Researcher: The target is a bacterial DUF4031 domain-containing protein, with this sequence: MAVYVDRARHPFRGMMMCHMLADSLDELHAMALAIGMKREWFQPISTPHYDLDVELRAMAVERGAIEIDRKRTVQIIREWRKMKLRSADIPVRMI

The starting nanobody is: QVQLQESGGGSVQPGGSLTLSCAASGYPLKGYIMGWFRQAPGKENEGVAAISRLGTRITYADSVKGRFTISRDNAKDTVYLRMNSLKPEDTAIYYCASYRFSLSLGEEPDYWGQGTQVTVSS

Predicted complex (target, then binder):
Amino acid sequence: MAVYVDRARHPFRGMMMCHMLADSLDELHAMALAIGMKREWFQPISTPHYDLDVELRAMAVERGAIEIDRKRTVQIIREWRKMKLRSADIPVRMI
Amino acid sequence: QVQLQESGGGSVQPGGSLTLSCAASGYPLKGYIMGWFRQAPGKENEGVAAISRLGTRITYADSVKGRFTISRDNAKDTVYLRMNSLKPEDTAIYYCASYRFSLSLGEEPDYWGQGTQVTVSS
């Protein structure tokens, strides 16, 4: 059970963005809430994640999120895809 | 929902100073990028200042740079705008605003307050 932050650096509206992933939705949402994010910011499609700027990323790491490289990120994405292929459809309905 | 309430507006002579406060409730302020924008009568909204979630990055409009200072106190869920060397052109309703992911002054805020009037006249 863990929460992860990747090392992506996407410029967006004066910010630098990365992704926050987790082994489960409960862990993902609990971390997001703890660092001050709103549930409506959740991105449920493809691989469930939140987008973080540099400051949110730092808050997550301070609370125990694990920094991961590209290779580990791909592994996590593949695990989520396997779960979707084995189950019917489990979209997390947000907003 | 975050709710924003501005205070500290008023009338002042040119060259004077005012400090605006913005109290946030309903959600912790630390999750938001915060800013101020203003609207003079008959004019479009103008972004004034923005401050990142932890205060490590700050943006000002060219028209206020060097005269205005934005700051935040996340423990008190409050944002401030200290305005010095006020000019008649600064006369406007000032709004506290919150942003999900924008430090750019041209972006529409996610939430804003009811505004506080600042009037600069001799």
């Amino acid at each position: 059970m863990a929460v992860y932050v990747d090392r992506a650096r996407h410029p967006f509206r004066g910010m630098m963005m990365c992704h926050m992933l987790a082994d489960s939705l409960d862990e993902l949402h609990a971390m997001a809430l703890a660092i001050g994010m709103k549930r409506e910011w959740f991105q449920p499609i493809s691989t469930p994640h939140y987008d973080l700027d540099v400051e949110l990323r730092a808050m997550a790491v301070e609370r125990g999120a694990i920094e991961i490289d590209r290779k580990r990120t791909v592994q996590i994405i593949r695990e989520w895809r396997k779960m979707k292929l084995r189950s019917a459809d489990i979209p997390v309905r947000m907003i | 929902q975050v709710q924003l309430q501005e205070s500290g507006g008023g009338s002042v002579q040119p060259g004077g100073s005012l400090t605006l406060s913005c109290a946030a409730s309903g959600y912790p302020l630390k999750g938001y990028i915060m800013g101020w924008f203003r609207q003079a009568p008959g004019k479009e909204n103008e972004g004034v200042a923005a401050i990142s979630r932890l205060g490590t990055r700050i943006t000002y409009a060219d028209s206020v740079k060097g005269r205005f200072t934005i700051s935040r106190d996340n423990a008190k869920d409050t944002v401030y705008l200290r305005m010095n060397s006020l000019k008649p052109e600064d006369t406007a309703i000032y709004y506290c605003a919150s942003y999900r992911f924008s430090l750019s002054l041209g972006e529409e805020p996610d939430y804003w307050g009811q505004g506080t009037q600042v009037t600069v006249s001799s």

Modeller: All the structures and binding effects here come from computation rather than measurement.

Researcher: Numbering straight along each chain, what does F101Y do in the nanobody's CDR3?

Modeller: F101 rests against the target's F12, M17, D51 and L56. The mutant is predicted to stabilize the complex and becomes the best design so far. Tyrosine keeps the F12, M17 and D51 contacts and gains a hydrogen bond to the D51 backbone. Its hydroxyl probably gives the ring a polar anchor in a largely hydrophobic site.

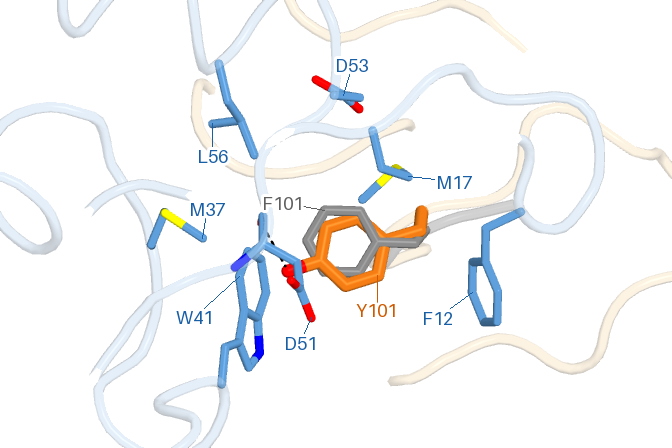
F101Y near target F12, M17, D51 and L56, with the old side chain gray, the new one orange and target residues blue. Dashes in these pictures mark polar contacts in a single prediction; the text counts only contacts that most of the models share.

Researcher: What about T56W in CDR2?

Modeller: T56 hydrogen-bonds to the target's E55. The score is essentially unchanged, so threonine stays. Tryptophan lies against target V54, E55 and A58 and bonds to E55 through its backbone. The broader contact may simply offset the loss of threonine's hydroxyl.

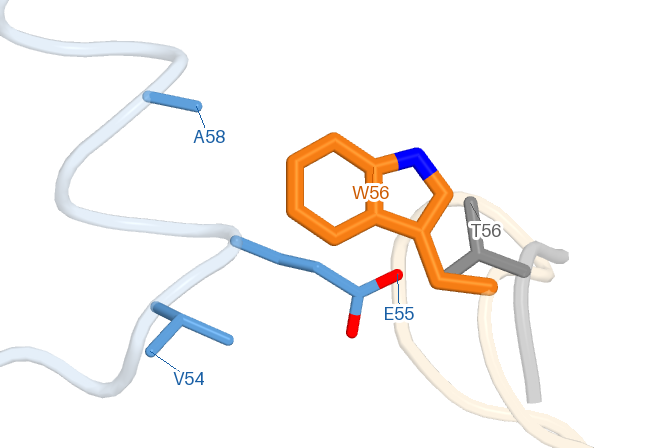
T56W beside target V54, E55 and A58.

Researcher: And Y27P, G31Q and Y32K together in CDR1?

Modeller: Y27 covers the target's L33, G36, M37 and K38, with hydrogen bonds to the backbone there. G31 grazes target I35, G36 and W41, while Y32 leans on K38 and W41. This mutant is far inferior by the score and has no reliable placement. Losing two aromatic rings and bringing a lysine near the target's K38 could both hurt, but the edits cannot be separated.

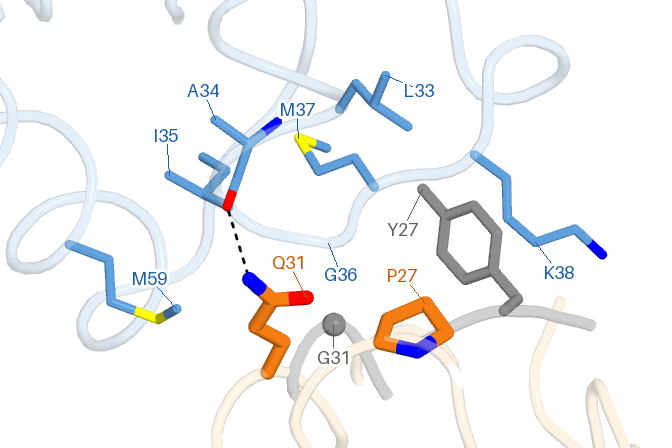
G31Q and Y27P by the target stretch from L33 to K38.

Researcher: What happens with Y101S?

Modeller: Y101 contacts the target's F12, M17 and D51 and bonds to the D51 backbone. A much weaker binder is expected, and its position on the target is uncertain. Serine has a hydroxyl too, but is probably too short to reach that backbone or fill the space. Since phenylalanine is tolerated, the ring seems to matter most.

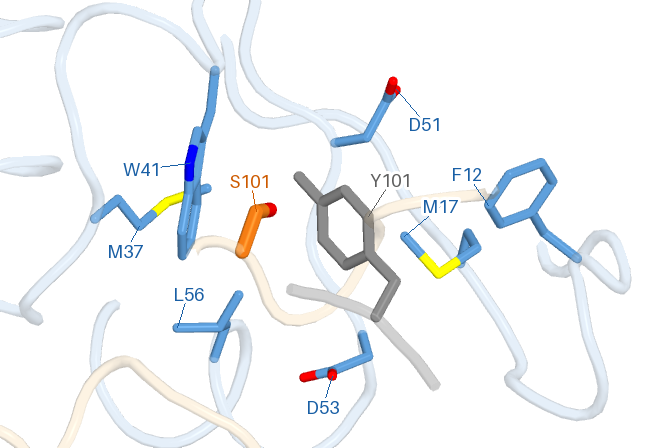
Y101S overlaid on the earlier pose, with target F12, M17, D51 and L56.

Researcher: How do R53K and L54S fare in CDR2?

Modeller: The binder's R53 forms a salt bridge with the target's D53 and lies along its E55, L56 and M59. Binder L54 touches E55 and M59, and both residues bond to E55 through their backbones. The pair is predicted to destabilize the complex severely, leaving no dependable pose. Lysine keeps the charge but lacks arginine's flat, multi-donor tip, and serine gives up hydrophobic surface. Either could be responsible.

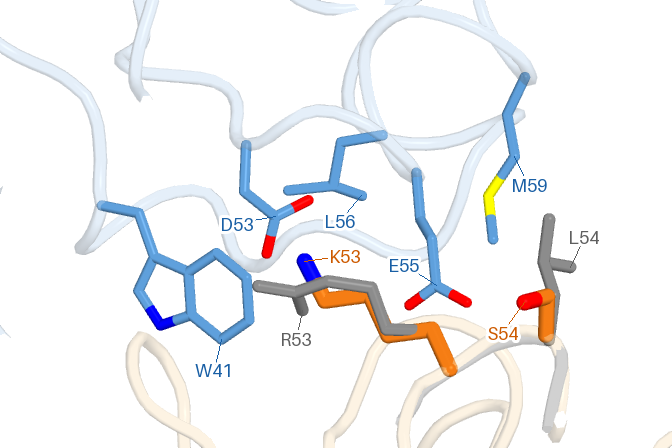
R53K and L54S overlaid on the earlier pose, near target D53, E55, L56 and M59.

Researcher: Suppose we combine S52R, Y101W and D110I.

Modeller: Binder S52 hydrogen-bonds to the target's E55, Y101 occupies the site by target F12, M17 and D51, and binder D110 has no steady contact. By the score, the result is greatly inferior, with no trustworthy arrangement of the chains. Arginine and tryptophan may be too bulky for their sites, though no edit is isolated.

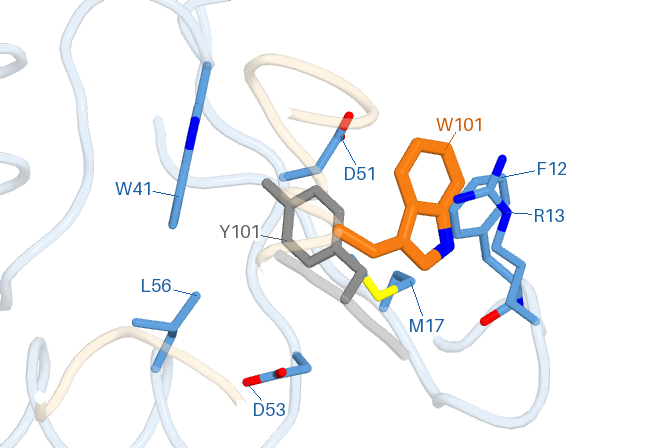
Y101W overlaid on the earlier pose, among target F12, M17, D51 and L56.

Researcher: What of G55S, R57Q and Y101Q?

Modeller: In CDR2, G55 brushes the target's E55, and R57 brushes its G14 and M15. Y101 has its ring against target F12 and M17 and its bond to D51. This mutant is expected to bind far more weakly and cannot be placed with confidence. Losing the ring is a plausible cause, as with Y101S, but the CDR2 edits may contribute.

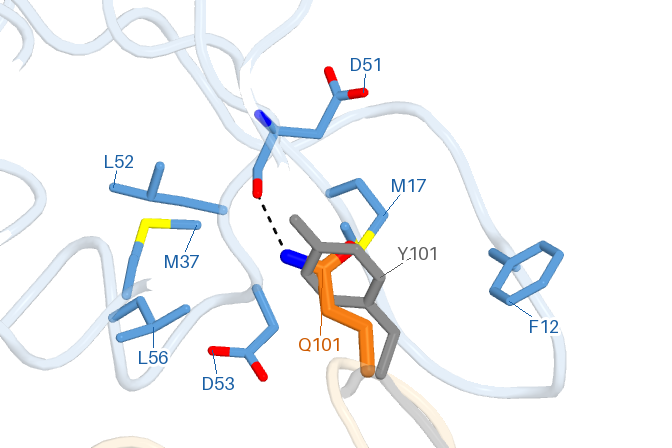
Y101Q with target F12, M17, D51 and L56.

Researcher: And G31S with S102R?

Modeller: G31 only skims the target's I35, G36 and W41, and S102 in CDR3 only skims its R13. The prediction is a strongly destabilized complex with no settled pose. Such light contacts explain little. Position 31 may lack room for a side chain, or the new arginine may repel the target's R13.

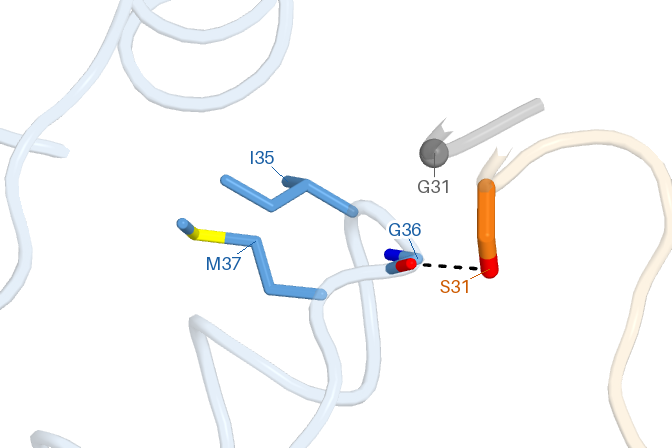
G31S next to target I35, G36 and M37.

Researcher: What if T56W is paired with E107D?

Modeller: T56 has its hydrogen bond to the target's E55, and E107 in CDR3 forms a salt bridge with the target's R13. The pair is superior by the score, and both edits enter the best design so far. W56 again spreads over target V54, E55 and A58, while the shorter D107 makes only faint contact with R13. T56W alone is neutral, which points to E107D or the combination. The contacts do not explain why giving up a salt bridge would help.

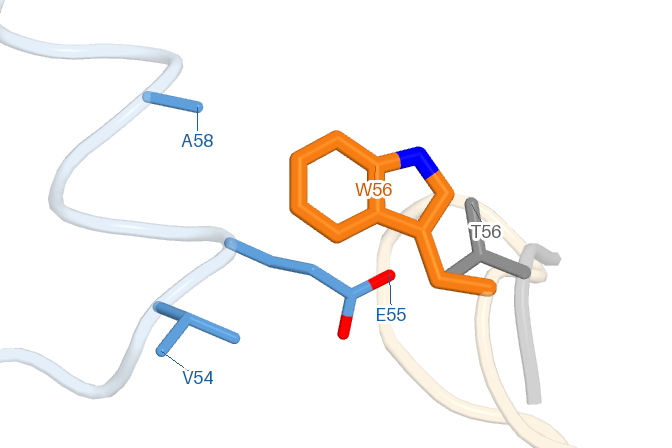
T56W against target V54, E55 and A58.

Researcher: What does S102G do on that background?

Modeller: Here S102 rests against the target's R13. The mutant is expected to bind about equally well, so serine stays. Glycine lightly touches target R13 and M15, suggesting that the serine side chain contributes little.

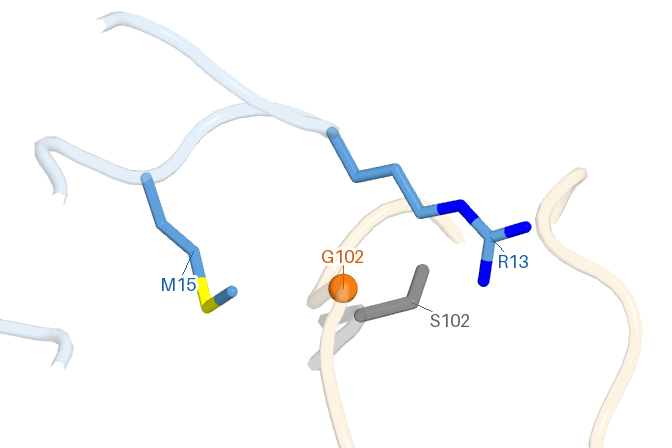
S102G near target R13 and M15.

Researcher: How about Y32M and R53Y?

Modeller: Y32 sits against the target's K38 and W41. Binder R53 pairs with target D53 and runs alongside E55, L56 and M59. Together the edits are predicted to destabilize the complex greatly, and no reliable pose emerges. Tyrosine cannot form the salt bridge and methionine lacks a flat ring to set against W41, so either loss might account for it.

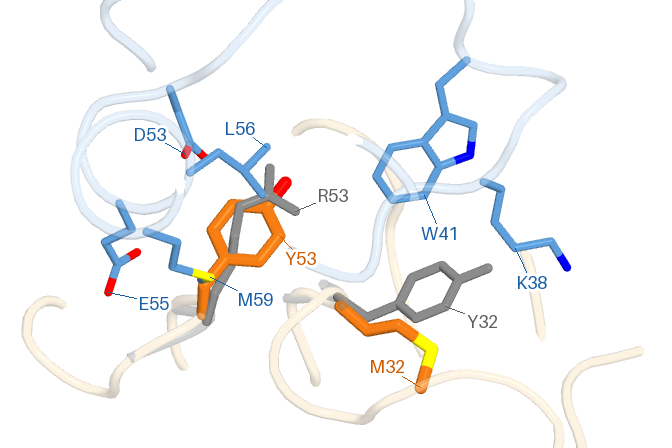
R53Y and Y32M overlaid on the earlier pose, with target K38, W41, D53 and E55.

Researcher: And Y32I with S52L?

Modeller: Y32 contacts the target's K38 and W41, and S52 hydrogen-bonds to its E55. The score marks this mutant as far inferior, with its binding position unresolved. Leucine would put a nonpolar group beside a carboxylate, and branched isoleucine is a poor mimic of a ring. Their shares of the loss are unknown.

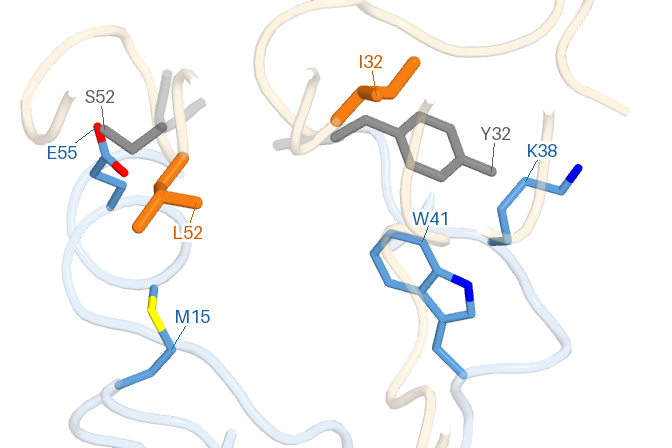
S52L and Y32I overlaid on the earlier pose, near target M15, K38, W41 and E55.

Researcher: What comes of R53N and D107S?

Modeller: Binder R53 has its salt bridge to target D53 and its contacts with E55, L56 and M59, whereas D107 hardly reaches the target's R13. We should expect a much weaker binder, and the model finds no convincing placement. Short, neutral asparagine is the likelier cause, given all that arginine touches, but losing the negative charge near R13 could also matter.

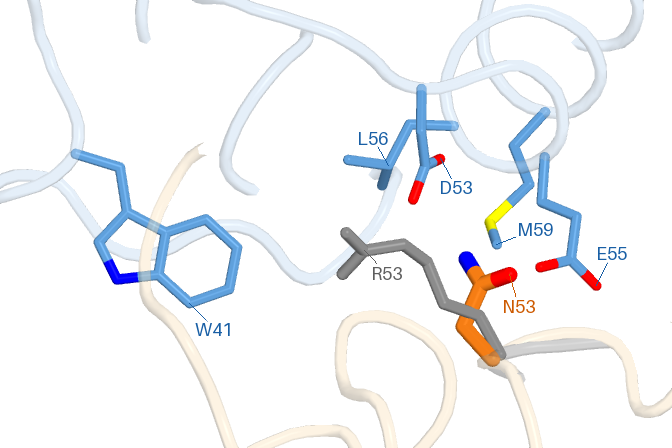
R53N overlaid on the earlier pose, by target D53, E55, L56 and M59.

Researcher: What about Y27T, S102G and L103I?

Modeller: Y27 covers the target's L33, G36, M37 and K38 and bonds to the M37 backbone. S102 touches target R13, and L103 just grazes target M15. This combination is predicted to stabilize the complex, so all three edits join the best design so far. T27 touches and hydrogen-bonds to K38, G102 skims R13 and M15, and I103 settles against M15. The new bond or the closer hydrophobic fit may be the reason. S102G alone is neutral, and neither of the other edits is isolated.

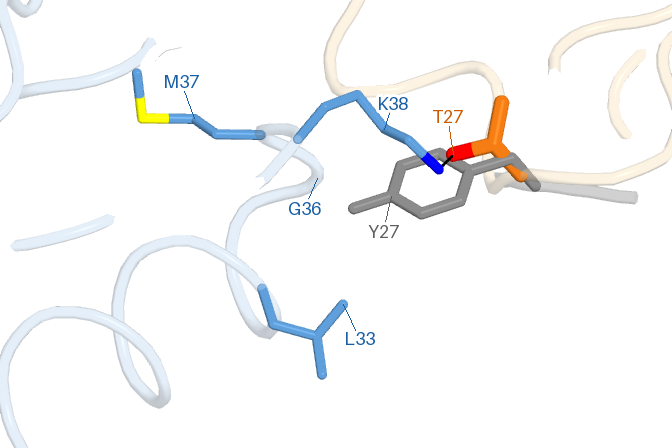
Y27T beside target L33, G36, M37 and K38.

Researcher: And T27F, R53G and G102A?

Modeller: T27 bonds to the target's K38, binder R53 bridges to target D53 and lines E55, L56 and M59, and G102 brushes target R13 and M15. The mutant comes out far inferior by the score, without a credible pose. Glycine removes the whole arginine side chain, a likely cause, although phenylalanine also gives up threonine's hydroxyl and alanine's effect is unknown.

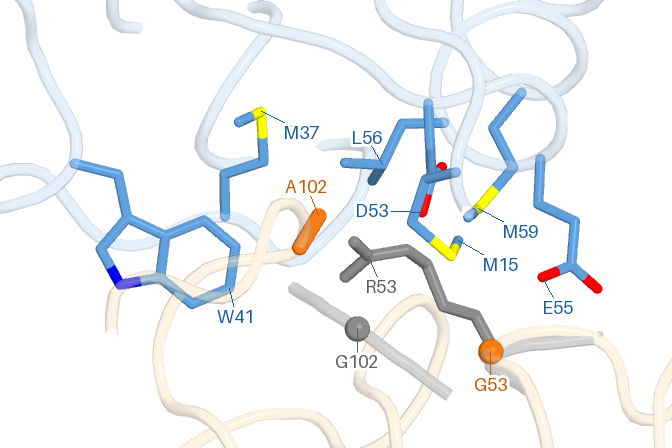
R53G and G102A overlaid on the earlier pose, with target M15, D53, E55, L56 and M59.

Researcher: What does W56L do?

Modeller: Binder W56 lies over the target's V54, E55 and A58, with a backbone hydrogen bond to E55. A far weaker binder is expected. Leucine retains only a faint contact with E55. Since threonine is tolerated in earlier designs, size alone is an unlikely explanation. Threonine and tryptophan each maintain a hydrogen bond to E55, and leucine appears to offer neither that bond nor tryptophan's broad contact.

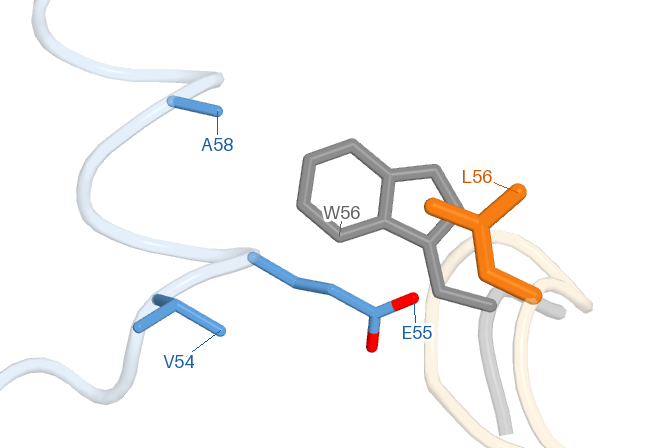
W56L near target V54, E55 and A58.

Researcher: Which design is best overall?

Modeller: The one carrying Y27T, T56W, Y101 from the F101Y edit, S102G, L103I and E107D. It is far superior to the start by the score, and its interface is confidently predicted. Its sequence is: QVQLQESGGGSVQPGGSLTLSCAASGTPLKGYIMGWFRQAPGKENEGVAAISRLGWRITYADSVKGRFTISRDNAKDTVYLRMNSLKPEDTAIYYCASYRYGISLGDEPDYWGQGTQVTVSS

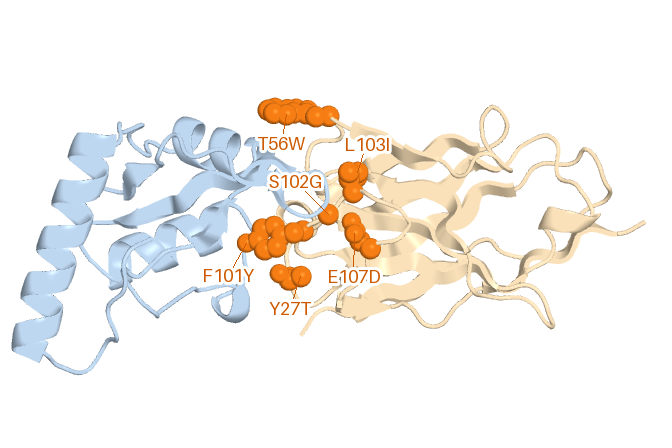
The whole final complex, with the target pale blue, the binder pale orange and side chains that differ from the start as orange spheres.

Researcher: So what does this target want from a binder?

Modeller: The predictions favor an aromatic ring at binder position 101 against the target's F12 and M17, preferably tyrosine for its bond to the D51 backbone. In CDR2 they favor arginine at 53, paired with target D53, and hydrogen bonds to target E55 from S52 and the backbones of R53, L54 and W56. Threonine also serves at binder position 56.

Around the target's K38 and W41, the favored design uses T27 as a small hydrogen-bonding residue and Y32 as a flat ring, with R100 forming a salt bridge to target E40. Binder I33 and I103 give target M15 hydrophobic partners, while a small residue at 102 and an acidic one at 107 sit by target R13.

The clearest things to avoid, by the predictions, are serine at 101 and leucine at 56. Every mutant that replaces binder G31, Y32, S52 or R53 is also predicted to be much weaker, so those residues are best kept, although that evidence comes entirely from combined edits.